The target is a macroglobulin domain-containing protein from Chloroflexota.

Target sequence: MNIDFFDSKDVPQPRANIKIERLEAKPYPDGWRIKLMIDVTPFQDRPSLEVRVLTAQGREVAELSIIETMHRAMEFTVHVRGVSSPVGDYVVEADLYYDDRATPQDKQQIPFSIQPAAANN

Starting minibinder: QDDGDYVDVDFYVQLRNRTIRLPFRAPADERRFRVDVRLDPRTNEYTVEIFTRDGRSRMFVFPARPGDPLELDVTVERRR

Folding the sequences together gives this model.
Amino acid sequence: MNIDFFDSKDVPQPRANIKIERLEAKPYPDGWRIKLMIDVTPFQDRPSLEVRVLTAQGREVAELSIIETMHRAMEFTVHVRGVSSPVGDYVVEADLYYDDRATPQDKQQIPFSIQPAAANN
Amino acid sequence: QDDGDYVDVDFYVQLRNRTIRLPFRAPADERRFRVDVRLDPRTNEYTVEIFTRDGRSRMFVFPARPGDPLELDVTVERRR
């Protein structure tokens, strides 16, 4: 029998306390797909998120809208589009909001890179 | 119509007791959209991905509720 502990961050929180707790991007070996891992604070009310993947030059190559998620821990696959090669440097940006997408209450961004398929150079 | 060659387009997904609005910015001359729809049985979430012919896409994820249909009815409206 397992005894479960709840620490304070696992208790569902009111809207004002909800933040993005994890944002990660892992390219698939093909370089064209990206696994996004997104965690948010456990919530009483379901938040929404706007997620974008940008090249270093600011070009959007993927967009994901998450509407009133039911899950604090999320994983999605997105495709890089609109470039001739996926190799390069990127930023994933995530905005967390409730009522107005233009007024997010939390914003996070992380850089990542997509490497050529041959990793032993 | 906002930034030059792009306009706002609303996609509406009709569900049992609700309508989900999916806002999308499309090239002003776009007349047809490819829409991929699926329901993930692990998470009980719909995924809707909308494509334009210029290679852009946007993916939307939203939860299913009891009684929502297996096949979605999606309509589109250009905003003015």

All structures here are computer models, and every effect on binding is predicted from them rather than measured.

## Positions 56 and 61

We begin with binder mutations R56→Q and V61→Y, a pair predicted to be damaging. R56 only grazes target E60 and E63. V61, in the binder's fifth strand, forms backbone hydrogen bonds with target S65 and I67 and rests against F76. The variant has no reliable docked arrangement. Tyrosine may be too bulky here, but we cannot separate the two mutations.

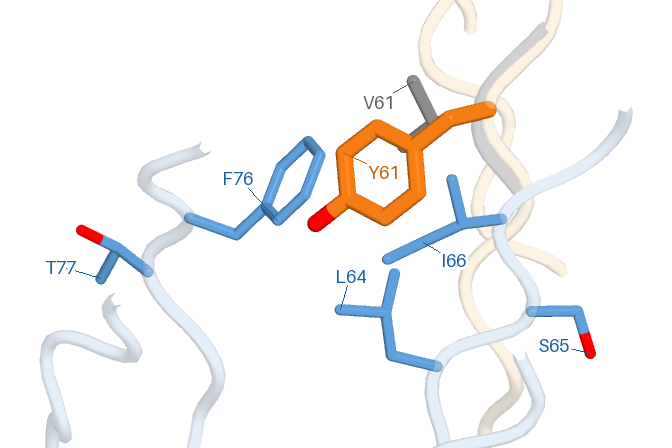
V61→Y overlaid on the earlier pose near target S65, I66 and F76, with the old side chain gray, the new one orange and target residues blue. Each close-up shows one of several predicted models, with close polar atoms joined by dashes; the text follows the consensus of the predictions, so the two can differ.

## Positions 60 and 63

With F60→M and P63→W, predicted affinity rises sharply. Both sit in the fifth strand. Methionine keeps the phenylalanine's contact with target S65 and adds I67. Where proline touched only M70, tryptophan spreads across target I66, E68, T69, M70, H71 and F76, plausibly burying much more surface. Elsewhere, binder I20 now meets target I67, and binder R65 forms a salt bridge with E68. This variant becomes our baseline, the design to beat.

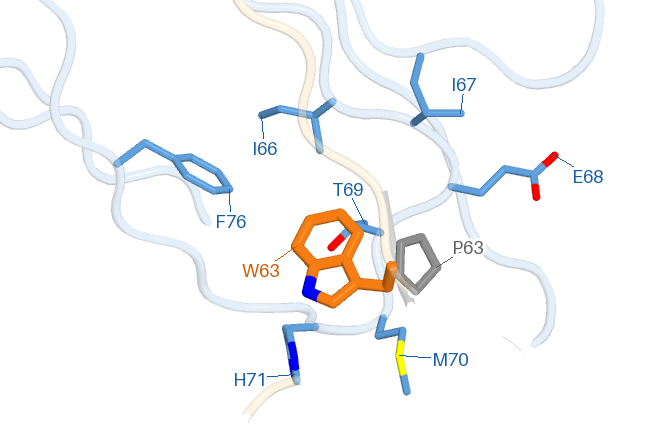
P63→W beside target I66 through H71 and F76.

## Positions 60 and 61

M60→F with V61→S comes out far behind in the prediction, and no convincing complex forms. Phenylalanine was compatible with docking in the starting design, so suspicion falls on serine, which removes valine's hydrophobic contact with target F76 and favors strands less.

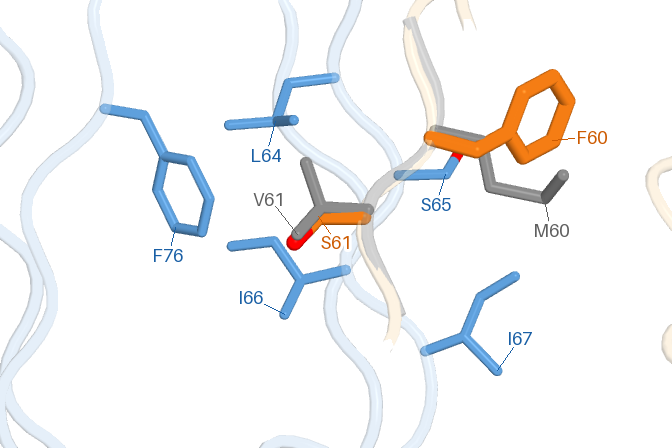
V61→S and M60→F near target S65, I67 and F76.

## Positions 49 and 58

Combining E49→A and R58→L gives a much poorer predicted binder. In the baseline, binder E49, on the fourth strand, pairs with target R81. Binder R58 forms salt bridges with target E50 and E63 and a hydrogen bond with S65. Nonpolar replacements can do none of this, which may be why the model cannot settle on a placement.

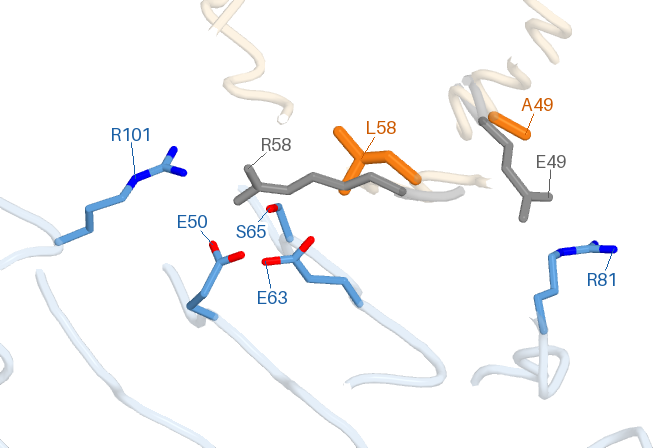
R58→L and E49→A overlaid on the earlier pose near target E50, E63 and R81.

## Position 20

I20→L is predicted to be tolerated, with essentially no change. Isoleucine, on the binder's second strand, leans on target I67, while leucine finds no consistent partner. That contact apparently matters little. The baseline keeps I20.

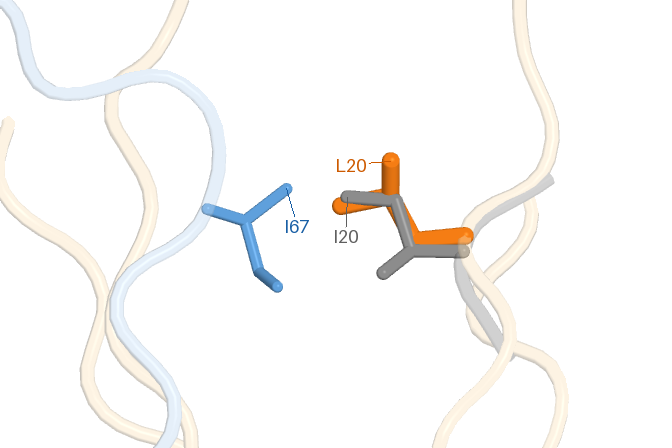
I20→L beside target I67.

## Positions 51 and 63

Predicted affinity falls steeply with F51→Y and W63→P. Binder F51 lies against target R81, and tyrosine adds a hydroxyl to that ring. Proline gives up the tryptophan's broad reach from target I66 to F76. The docking becomes uncertain, and both changes may contribute.

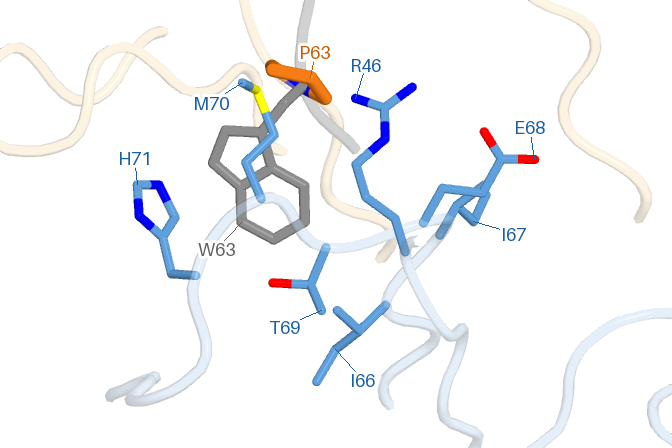
W63→P near target I66 through H71.

## Positions 59 and 63

The pair M59→Q and W63→T is predicted to be severely damaging. Binder M59 makes backbone hydrogen bonds with target E63 and S65, and its side chain touches L64. Glutamine is a more polar neighbor for that leucine, and threonine is probably too small to cover the tryptophan's patch. No dependable binding mode emerges.

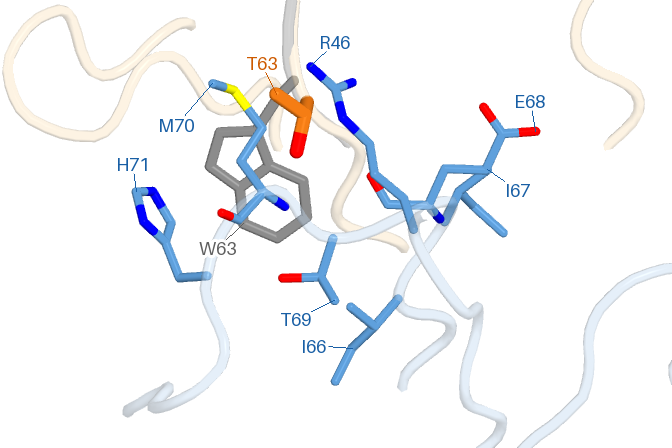
W63→T overlaid on the earlier pose near target I66 through H71.

## Positions 57 and 58

S57→D plus R58→N lands far behind the baseline in the prediction, without a well-defined complex. Binder S57 hydrogen-bonds to target R81, which aspartate could in principle also do. However, the pair removes R58's positive charge and adds a negative one near target E50 and E63, a likely electrostatic cost.

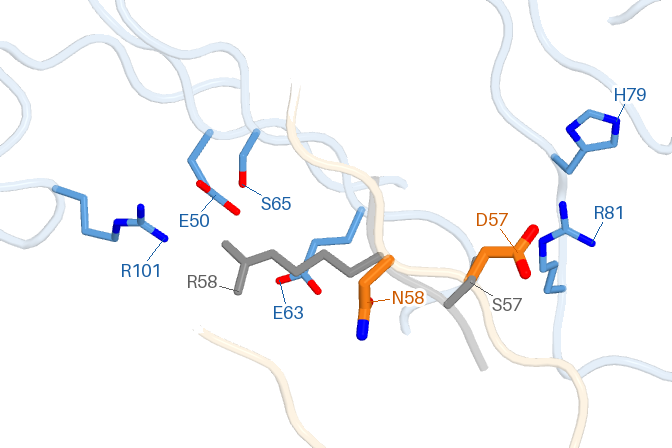
R58→N and S57→D overlaid on the earlier pose near target E50, E63 and R81.

## Positions 22 and 45

L22→Q and E45→I together make a far poorer predicted binder, one the model cannot place reliably. Yet binder L22, on the second strand, only brushes target S65, and E45, on the fourth, only brushes F76. These light contacts do not explain the loss.

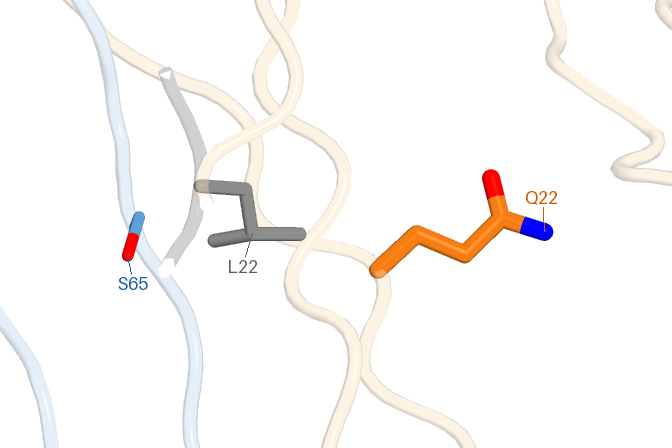
L22→Q overlaid on the earlier pose beside target S65.

## Positions 59 and 63, with arginine and proline

With M59→R and W63→P, predicted affinity drops heavily. Arginine puts a charge where methionine met target L64, and proline again strips away the large ring beside target M70 and F76. Either could help explain why the docking is unresolved.

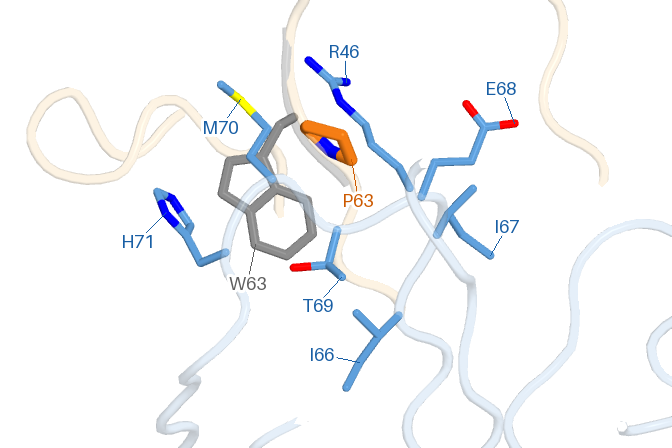
W63→P overlaid on the earlier pose near target I66 through H71.

## Position 23

P23→Y is predicted to be advantageous. Both residues, on the binder's second strand, pack against target R101. Tyrosine's aromatic face probably suits arginine's flat, charged group better, and it also offers hydrogen-bonding options that proline lacks. We carry Y23 into the baseline.

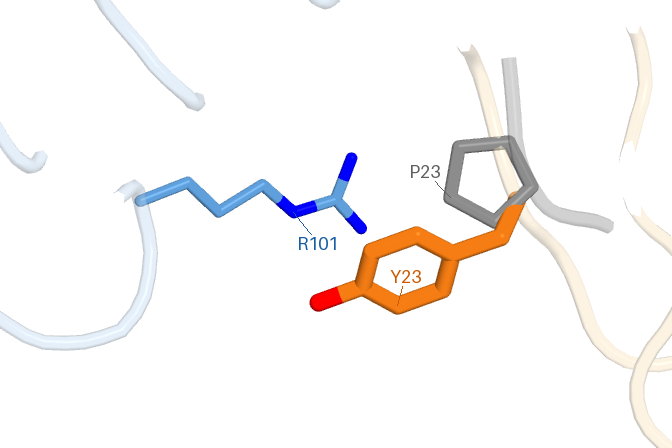
P23→Y beside target R101.

## Positions 18 and 65

The loop mutations R18→M and R65→L come out far behind in the prediction. Position 18 has no lasting target contact before or after. Binder R65 pairs with target E68, though it also sits near the like-charged R46, whereas leucine engages neither. The binder shifts, separating its I20 from target I67 and its W63 from F76. Leaving position 65 without a partner may loosen this end of the interface.

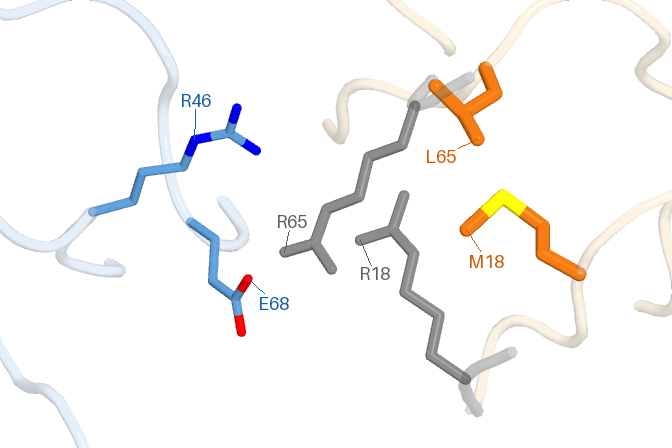
R65→L and R18→M, with target R46 and E68.

## Positions 65 and 74

R65→Y with V74→M yields a better predicted binder. Tyrosine gives up the E68 salt bridge, but it hydrogen-bonds to target R46 and packs against R46 and M70, replacing a likely repulsion with favorable contacts. Position 74, on the sixth strand, makes no consistent target contact either way. Tyrosine is therefore the likelier cause, though it is not tested alone. Both mutations join the baseline.

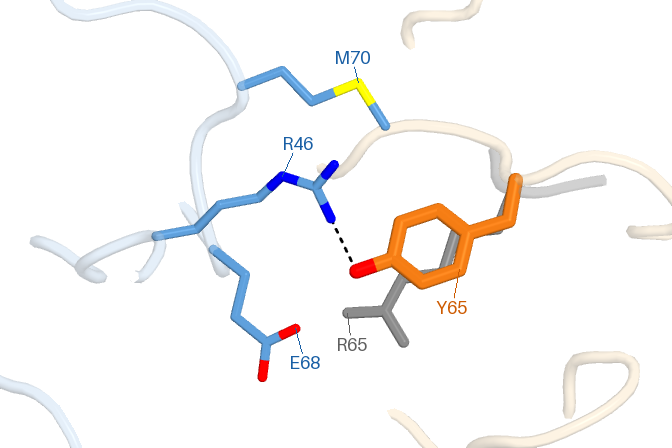
R65→Y among target R46, E68 and M70.

## Position 63

On its own, W63→P lowers predicted affinity. The binder still docks, but proline touches only target M70, losing I66, E68, T69, H71 and F76. A regained backbone hydrogen bond between binder T43 and target H71 does not make up for it. Here we can attribute the benefit to tryptophan itself, and W63 stays.

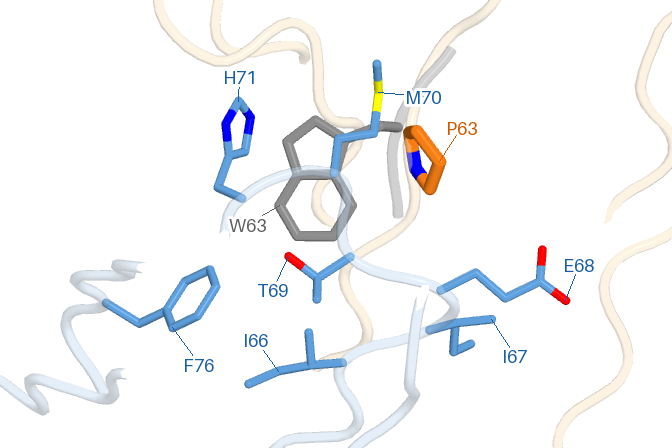
W63→P beside target I66 through H71 and F76.

## Positions 22 and 53

L22→S and R53→S come out ahead in the prediction. Binder L22, by now packed against target S65 and I67, gives way to a small hydroxyl side chain that hydrogen-bonds to R101. Loop position 53 has no persistent target contact in either form. Binder R56 also gains a hydrogen bond to the backbone of target E60, while coming close to the like-charged R59. The new bonds may account for the gain, and we keep both serines.

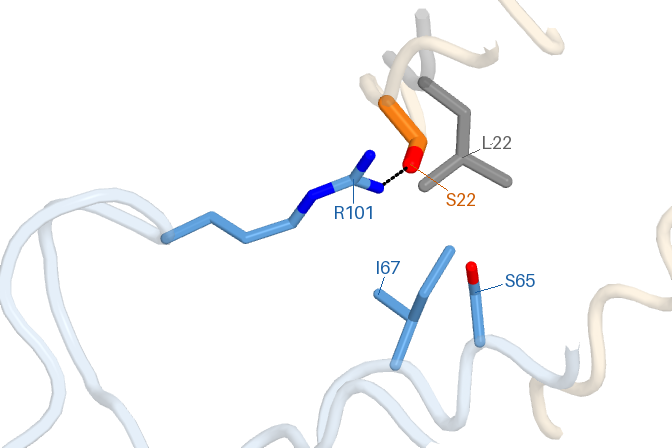
L22→S near target S65, I67 and R101.

## Positions 22 and 61

S22→E with V61→A is a poorer predicted binder. Glutamate forms a salt bridge with target R101 and touches I67, but it also approaches the negative E50. Alanine keeps the backbone bonds to target S65 and I67 and still meets F76, though with less bulk. Binder R56 loses its bond to target E60. Repulsion, thinner packing or both may outweigh the new salt bridge, so the baseline stands.

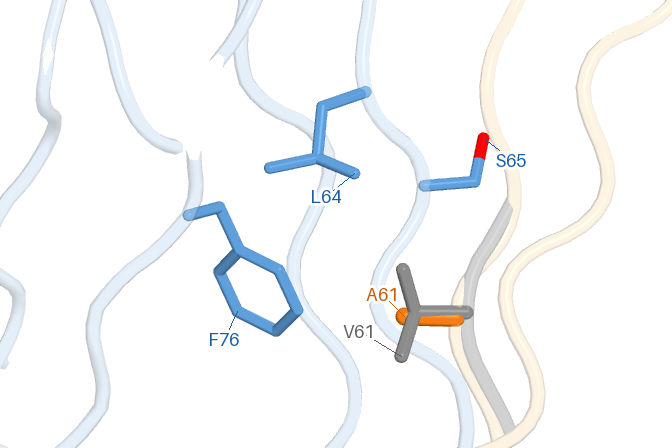
V61→A near target L64, S65 and F76.

## What this target wants

The best design carries L22→S, P23→Y, R53→S, F60→M, P63→W, R65→Y and V74→M. Its predicted binding is far better than the starting design's, and its interface is confidently modelled.

Final sequence: QDDGDYVDVDFYVQLRNRTIRSYFRAPADERRFRVDVRLDPRTNEYTVEIFTSDGRSRMMVFWAYPGDPLELDMTVERRR

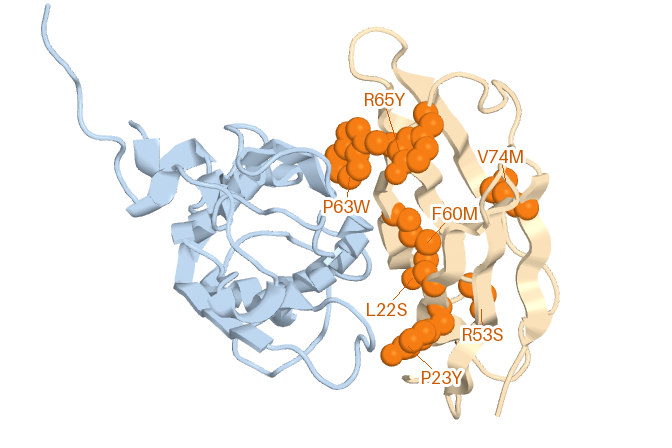
The final complex, with the target pale blue, the binder pale orange and side chains that differ from the start as orange spheres.

The predictions favor a binder strand that pairs, through the backbones of M59 and V61, with target E63, S65 and I67. Along it they favor hydrophobic side chains: M59 against target L64, M60 against S65, a compact V61 against F76 and, most clearly, a large aromatic W63 across the patch around M70.

Around that core, the models favor matching the target's charged residues. Binder R58 supplies a positive charge for target E63, while E49, F51 and S57 surround target R81. Tyrosines at 23 and 65 suit target R101 and R46, and a small, neutral serine at 22 also reaches R101.

The predictions argue against shrinking W63. More tentatively, since these mutations come in pairs, they discourage polar replacements at 59, larger or smaller residues at 61, removing the charges at 49 and 58, a leucine with no partner at 65, and new negative charge near target E50.